# Editing a minibinder against the RuBisCO chaperone RbcX

The starting design was a 65-residue, three-helix minibinder modelled against RbcX from Gloeobacterales, a chaperone that helps RuBisCO assemble. All structures and effects described here come from a structure prediction model and may not reflect real binding.

Target sequence: MDLKAITKATAKVLVSYLTYQAVRVVLDQLRETDPQRAIWFNQFSTAKTLQDGEAYLRELVAVDPALAMRVMTVREHLAEQVADFLPELVRTGVQQSNMDHRRQYIERTLQLESPAESEAETPND

Starting binder: SKIREILERVIERAKEEGYSKEEAIGVAISYVLRVILKENPNPSIKYIREFLKDAREEVEEILEQ

Modelled complex:
Amino acid sequence: MDLKAITKATAKVLVSYLTYQAVRVVLDQLRETDPQRAIWFNQFSTAKTLQDGEAYLRELVAVDPALAMRVMTVREHLAEQVADFLPELVRTGVQQSNMDHRRQYIERTLQLESPAESEAETPND
Amino acid sequence: SKIREILERVIERAKEEGYSKEEAIGVAISYVLRVILKENPNPSIKYIREFLKDAREEVEEILEQ
């Protein structure tokens, strides 16, 4: 078919696959260190379809940003393990997506601390 | 093998469309990776790494350097 479309579609599928693999790694870690959080994380991840790893991460960042950062870090390491055998475009795509997620999180946090803290509302007592 | 036949067809198609060697490798590997993930959506990362290593070697053989 369209050979360029194949590469682009594969990048999306690969990012979702790596996200799922990273979730499993983090879940295994939690089962040993924080079993209650592991139960929650498994239920959260099962209730969400991981067919879109980017949407999954946006939702996880909103609920548990620290855990989302762990997933992104593990996902990046997994991408590096296969990077030697993949086209450069796929490898850099994972790195760029992680940077975009981290940037959006930082901007939201700064926006909440900077403008919302002073100007938008009076503090409740 | 079935994977080799797929790789040969994609590489032939990429050559017809004027793709560079690197572009042909990337498209061929991308195609077979999608086939694998469609049939087994959650393989281990070790399996994927070994599969990709073998697929790249086969693509390079097809291209005759």
């Amino acid at each position: 078919m369209d050979l360029k479309a194949i590469t682009k579609a594969t990048a999306k599928v690969l990012v979702s696959y790596l996200t799922y693999q990273a979730v499993r790694v983090v879940l295994d870690q939690l089962r040993e260190t924080d079993p209650q959080r592991a139960i929650w994380f498994n239920q959260f991840s099962t209730a969400k379809t991981l067919q879109d790893g980017e949407a999954y991460l946006r939702e996880l960042v909103a609920v548990d940003p620290a855990l989302a950062m762990r997933v992104m870090t593990v996902r990046e390491h997994l991408a590096e393990q296969v990077a030697d055998f993949l086209p450069e475009l796929v490898r850099t795509g994972v790195q760029q997506s992680n940077m975009d997620h981290r940037r959006q999180y930082i901007e939201r946090t700064l926006q909440l601390e900077s403008p919302a803290e002073s100007e938008a509302e009076t503090p409740n007592d | 093998s079935k994977i080799r036949e797929i790789l040969e067809r994609v590489i032939e198609r990429a050559k017809e469309e004027g793709y560079s060697k690197e572009e042909a490798i990337g498209v061929a590997i991308s195609y077979v990776l999608r086939v694998i993930l469609k049939e087994n959506p959650n393989p281990s990362i070790k399996y994927i790494r070994e599969f990709l290593k073998d697929a790249r070697e086969e693509v390079e053989e097809i291209l005759e350097q």

The binder's first helix and the following loop sat by the target's Met1, Leu3 and Lys4. Its second helix ran along the target helix carrying Ile6, Thr10, Val13 and Tyr17. The next loop hydrogen-bonded through its backbone to target Tyr17 and Gln21, and the third helix covered target Gln81, Val82, Phe85 and Leu86.

Each round changed two binder residues in the running best, initially the starting design, so outcomes belong to pairs of edits.

## Round 1: Y31V and R56E

The predicted outcome of Y31V and R56E was a large loss of binding, so neither was kept. Binder Tyr31, in helix 2, had rested on target Ile6, while Arg56, in helix 3, had grazed target Asp84 and Phe85. The variant could not be placed reliably on the target. Valine may have been too short to cover Ile6, and glutamate may have been repelled by Asp84.

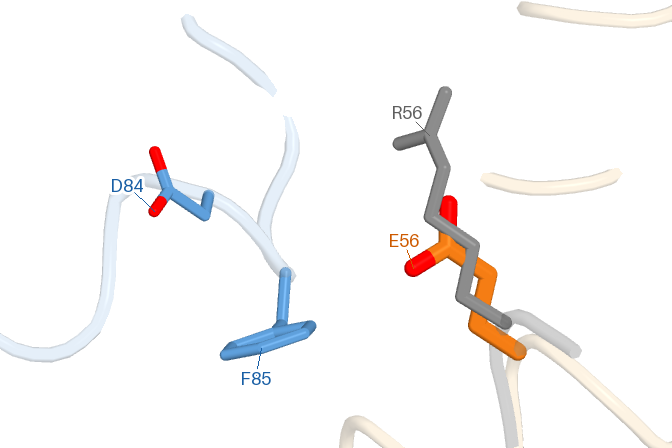
R56E beside target Asp84 and Phe85, with the old side chain gray, the new one orange and target residues blue. The close-ups each come from a single predicted structure, whose polar contacts are dashed; the text goes by what most predictions agree on, which may be fewer bonds.

## Round 2: R34L and I45M

Between the starting design and the R34L/I45M variant, the better predicted binder was the variant, by a wide margin, and it became the running best. In helix 2, Leu34 kept arginine's contacts with target Ala9 and Thr10 and added Val13, a largely nonpolar patch that plausibly suited leucine. At the start of helix 3, Met45 kept the backbone hydrogen bond and packing with target Tyr17. Its longer, flexible side chain gave up target Val82 but reached Leu18, Gln21, Leu78 and Gln81.

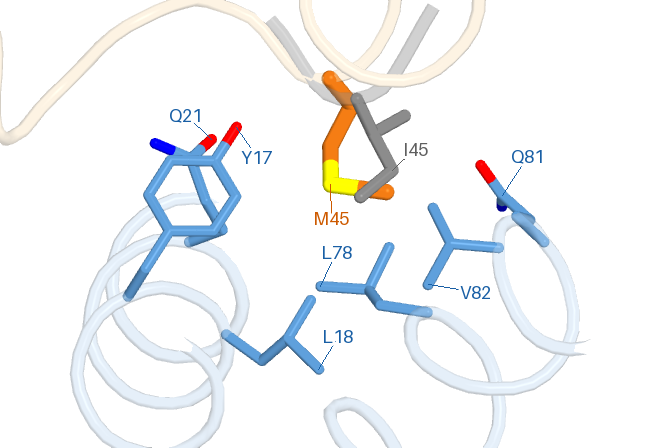
I45M among target Tyr17, Leu18, Gln21, Leu78, Gln81 and Val82.

## Round 3: Y19F and L34V

For predicted engagement of the target, Y19F and L34V brought a large loss, and the running best stood. In the binder's first loop, Phe19 lay against target Leu3 as tyrosine had. Binder Val34, however, touched only target Thr10, losing Ala9 and Val13, and its neighbor Leu33 came off Thr10. Shortening position 34 looked the likelier cause, although removing the tyrosine hydroxyl could have contributed.

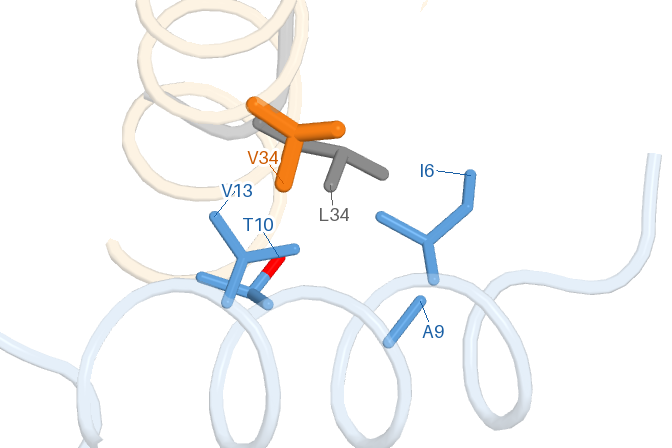
L34V with target Ile6, Ala9, Thr10 and Val13.

## Round 4: I29S and K53R

With I29S and K53R, the modelled binder held the target less firmly, and both edits were dropped. Ile29, in helix 2, had been nestled against target Leu86, whereas the small, polar serine only skimmed Phe85. In helix 3, Arg53 lay on target Phe85 just as lysine had. Binder Leu33 picked up Leu86, but that may not have compensated for the missing hydrophobic bulk.

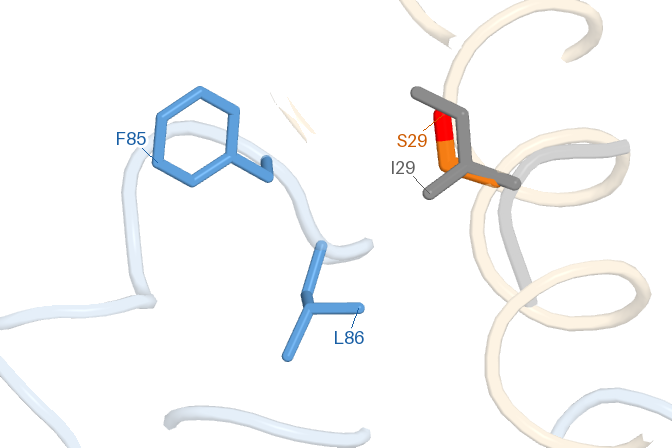
I29S next to target Phe85 and Leu86.

## Round 5: A14V and K53S

With A14V and K53S, the binder was expected to bind much less tightly, so the running best remained. In helix 1, Val14 pressed against target Leu3, which alanine had only brushed, but binder Val27 lost its own contact with Leu3. Binder Ser53 still met target Phe85, while Arg49 came off target Gln81. The larger residue at 14 may have displaced Leu3, and serine offered less surface to the Phe85 ring.

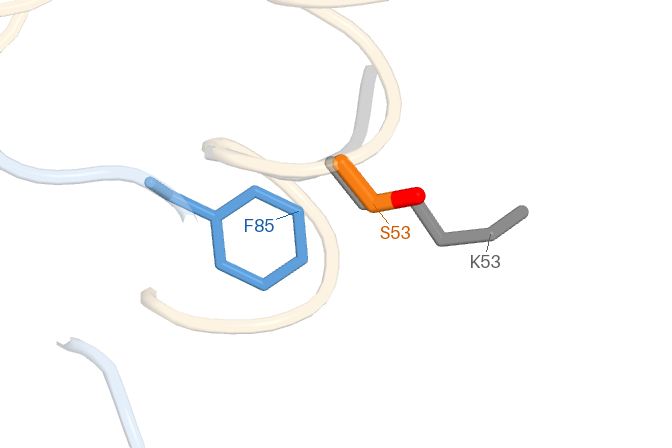
K53S beside target Phe85.

## Round 6: L33Q and S44V

L33Q and S44V resulted in a large predicted loss of binding and were discarded. Leu33, in helix 2, had sat against target Thr10 and Leu14, and the backbone of loop residue Ser44 had hydrogen-bonded to target Tyr17. No dependable complex emerged for the variant. Burying a polar amide beside Leu14 could have been costly, and a branched valine might also have altered the loop.

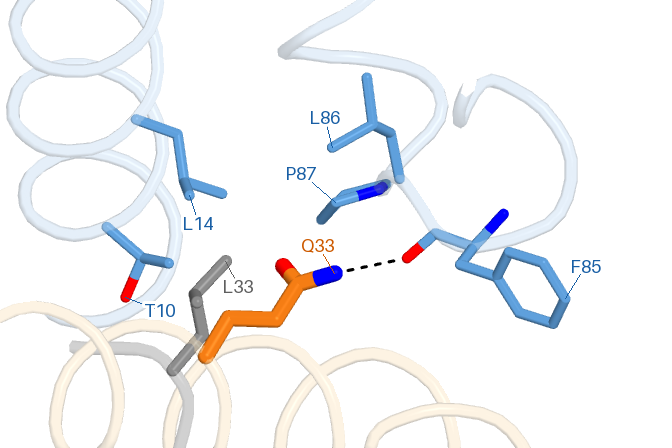
L33Q with target Thr10, Leu14, Phe85, Leu86 and Pro87.

## Round 7: A14P and K53R

Of the running best and the A14P/K53R variant, the running best was by far the better predicted binder and stayed in place. Binder Pro14 moved against target Leu3, but Val10 lost target Met1 and Glu17 lost Leu3. Arg53 again retained target Phe85. Proline lacks the backbone NH that a helix needs, so it may have distorted helix 1. As with valine, closer contact from position 14 accompanied losses nearby.

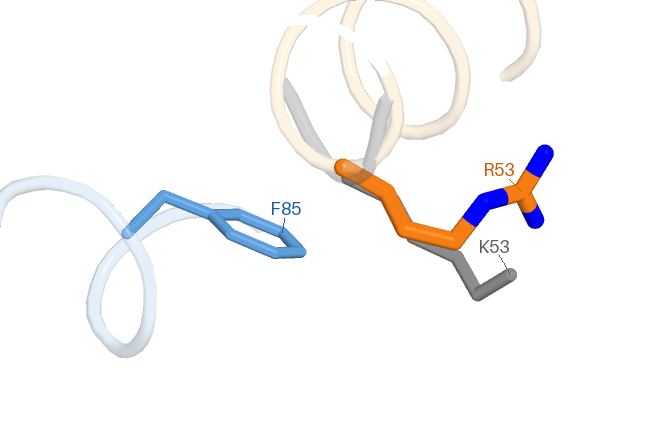
K53R beside target Phe85.

## Round 8: R13Y and R49K

The effect of R13Y and R49K on predicted engagement was a loss, and neither was carried forward. In helix 1, Tyr13 preserved arginine's hydrogen bond to the target's Met1 backbone and its contacts with Met1 and Leu3. In helix 3, Arg49 had both leaned on and hydrogen-bonded to target Gln81, whereas lysine only grazed Gln81, Val82 and Phe85. That suggested a role for arginine's longer reach and broader hydrogen-bonding group.

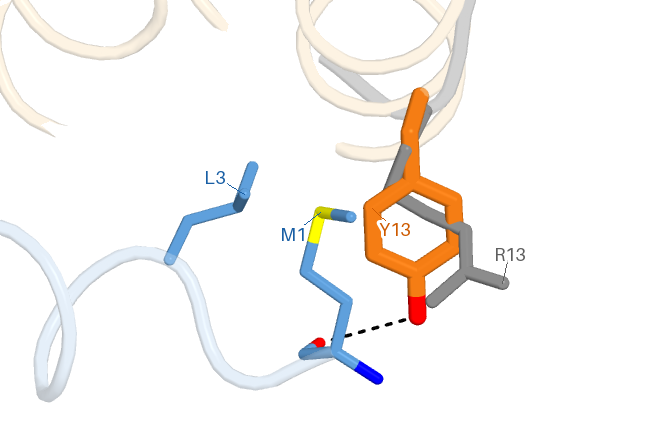
R13Y with target Met1 and Leu3.

## Round 9: G26Q and P43I

With G26Q and P43I, the binder was predicted to hold the target more firmly, making this the new running best. Gly26, in helix 2, had hardly reached target Leu86, but glutamine lay against both Leu86 and Pro87, and binder Leu33 also gained Leu86. Loop residue Ile43 kept the backbone hydrogen bond to target Tyr17, while losing proline's packing there and its bond to Gln21. Binder Asn42 and Ser44 shed contacts too. Filling the space at 26 with a better helix former may have outweighed those losses.

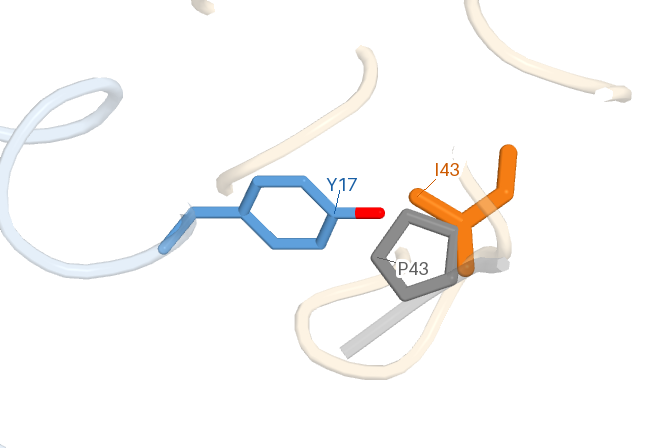
P43I beside target Tyr17.

## Round 10: L37Q and M45W

L37Q and M45W were expected to make binding much less tight, and both were set aside. Leu37, in helix 2, had covered target Val13, Leu14 and Tyr17, but glutamine retained only Val13. Binder Trp45 spread over target Tyr17, Leu18, Gln21, Leu78 and Val82, yet lost the backbone bond to Tyr17. Binder residues 29, 33 and 49 also lost contacts. The bulky ring may have pushed the proteins out of register, while glutamine probably suited its nonpolar surroundings poorly.

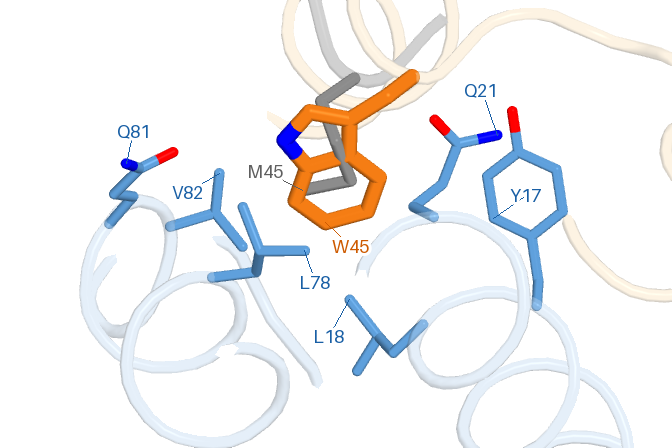
M45W among target Tyr17, Leu18, Gln21, Leu78, Gln81 and Val82.

## Round 11: L37M and R49K

The computed outcome of L37M and R49K was a loss of binding, leaving the running best unchanged. Binder Met37 matched leucine's contacts with target Val13, Leu14 and Tyr17. Lys49 touched target Gln81 but lacked the hydrogen bond that arginine now made to its backbone. This echoed round 8, although methionine's extra flexibility could also have carried a cost.

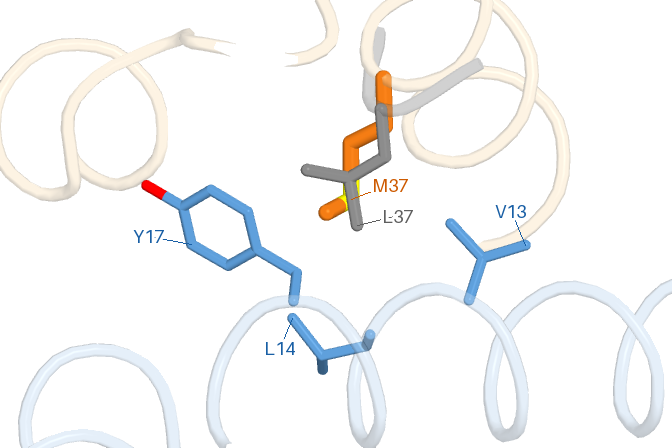
L37M with target Val13, Leu14 and Tyr17.

## Round 12: L33K and K53P

Against the L33K/K53P variant, the running best was much the stronger predicted binder and was retained. Binder Leu33 had bridged target Thr10, Leu14 and Leu86, and Lys53 had rested on target Phe85. The variant's position on the target was too uncertain to interpret. Either a charge among those leucines or a proline inside helix 3 could plausibly have disrupted the interface.

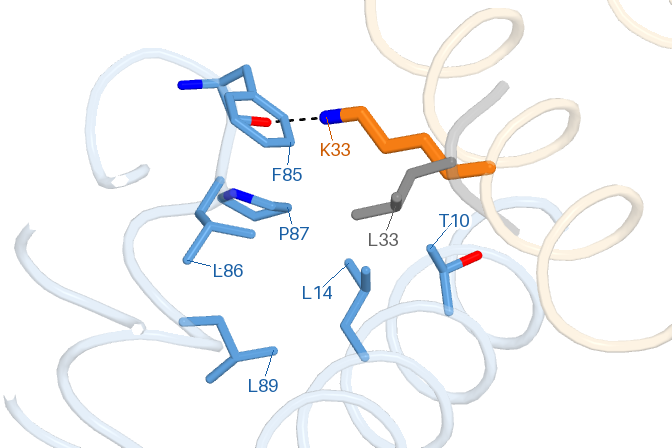
L33K with target Thr10, Leu14, Phe85, Leu86, Pro87 and Leu89.

## Round 13: I43Q and S44K

I43Q and S44K made no real difference to predicted engagement and were not adopted. In the binder's second loop, Gln43 kept the hydrogen bond to target Tyr17, and Lys44, like serine, only skirted that ring. Because the bond came from the binder's backbone, it could plausibly survive a side-chain swap. Elsewhere, new contacts with target Met1 accompanied losses at Leu3, Ile6 and Leu86.

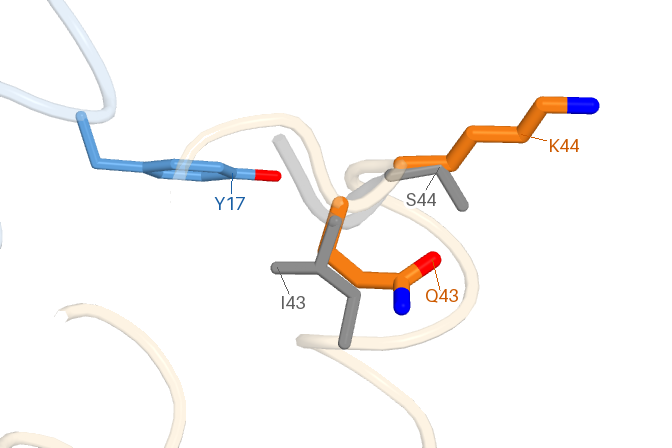
I43Q and S44K beside target Tyr17.

## Round 14: R13E and E17Q

With R13E and E17Q, the modelled binder held the target about as firmly, so the running best stayed. Binder Glu13 still touched target Met1 and Leu3 but lost the hydrogen bond to the Met1 backbone. Gln17, further along helix 1, formed such a bond instead and settled against Leu3. One residue seemed to take over from the other.

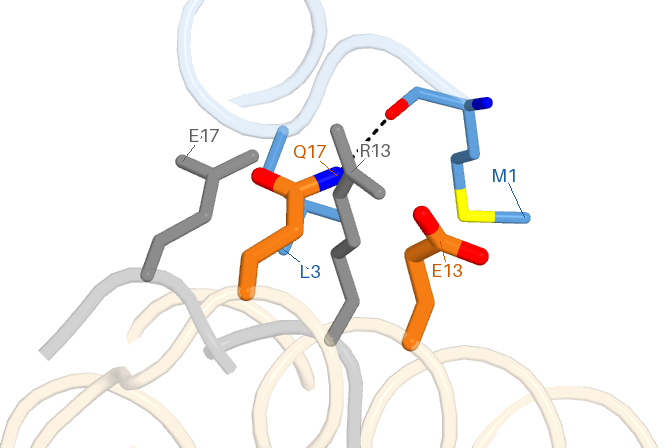
R13E and E17Q with target Met1 and Leu3.

## Round 15: I29L and E39A

With I29L and E39A, the binder was expected to bind more tightly, and the variant became the running best. Binder Leu29 kept target Leu86 and added Phe85, while Leu52 also gained Leu86. Position 39, in helix 2, made no consistent target contact with either side chain. Leucine's shape may have fitted this hydrophobic patch better, though alanine could have helped indirectly by stabilizing the helix.

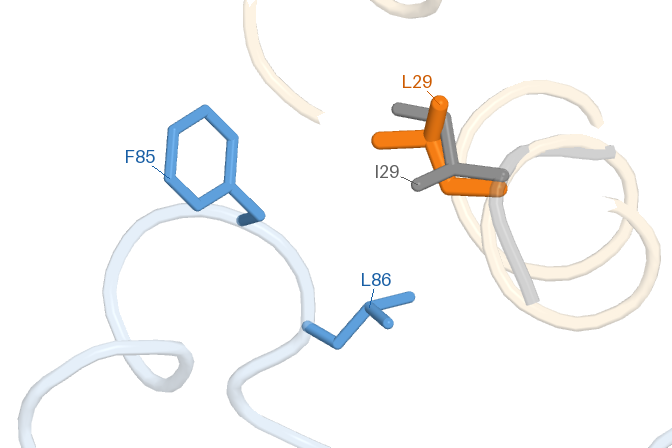
I29L next to target Phe85 and Leu86.

## Round 16: L34V and M45V

L34V and M45V led to a large loss of predicted binding and were not kept. As in round 3, binder Val34 lost target Ala9 and Val13, and Leu33 came off Thr10, this time losing Leu86 as well. Binder Val45 retained the backbone bond to target Tyr17 and touched Tyr17, Leu78 and Gln81. The repeated pattern pointed to valine being too short at 34, without ruling out a cost at 45.

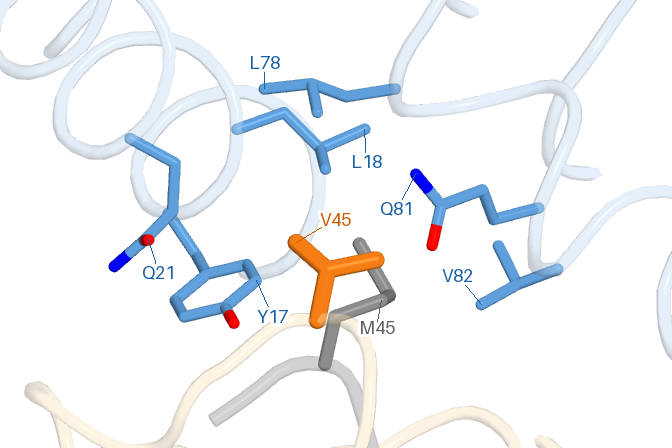
M45V among target Tyr17, Leu18, Gln21, Leu78, Gln81 and Val82.

## Round 17: L29F and K38P

Of the running best and the L29F/K38P variant, the better predicted binder was the running best, so both edits were dropped. Binder Phe29 still met target Phe85 and Leu86, but Gln26 lost Leu86 and its hydrogen bond to the Phe85 backbone. Pro38 pressed on target Val13, which lysine had only brushed. Despite new contacts elsewhere, the ring may have crowded Gln26, or proline may have strained helix 2.

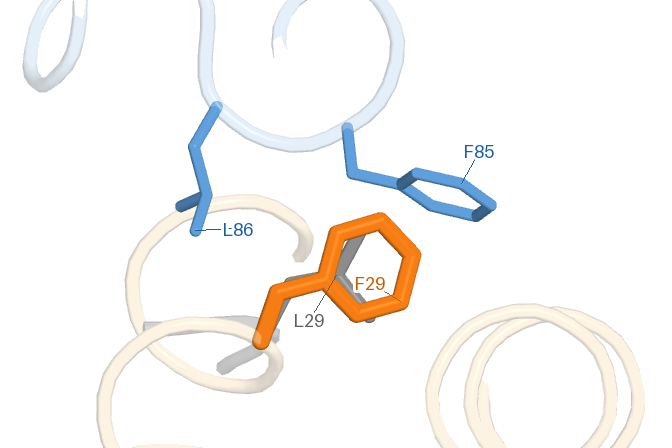
L29F next to target Phe85 and Leu86.

## What this target wants from a binder

The overall best came from round 15 and carried G26Q, I29L, R34L, E39A, P43I and I45M. It had a confidently modelled interface and far better predicted binding than the starting design.

Final binder: SKIREILERVIERAKEEGYSKEEAIQVALSYVLLVILKANPNISMKYIREFLKDAREEVEEILEQ

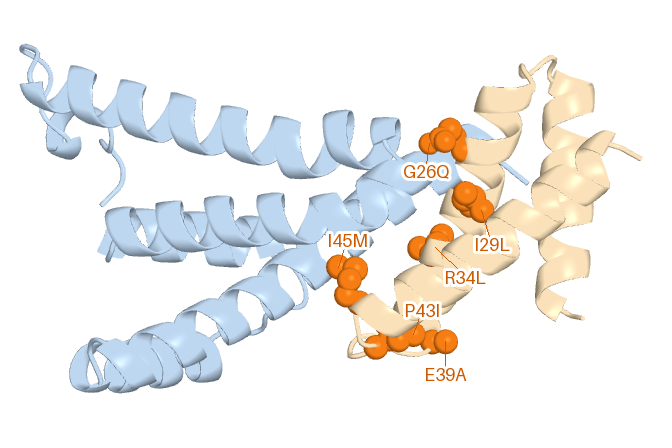
The final complex, with the target pale blue, the binder pale orange and side chains that differ from the start as orange spheres.

With the caveat that no edit was tested alone, the predictions favored leucines at binder positions 33, 34 and 37, covering the target's stripe from Ala9 to Tyr17. The target's Phe85–Pro87 patch was best served by binder Gln26 and Leu29, supported by Leu52 and Lys53. Near target Gln81, the models favored a flexible methionine at binder 45 and a hydrogen-bonding arginine at 49. Backbone bonds from binder 43 and 45 held target Tyr17, while binder Tyr31 covered target Ile6, and Tyr19 and Val27 covered Leu3.

Polar swaps at binder 13, 17, 43 and 44 could be tolerated. The predictions disfavored pairs that put polar residues at 29, 33 or 37, valine at 34, lysine at 49, anything larger than alanine tried at 14, a large ring at 29 or 45, or proline within a helix.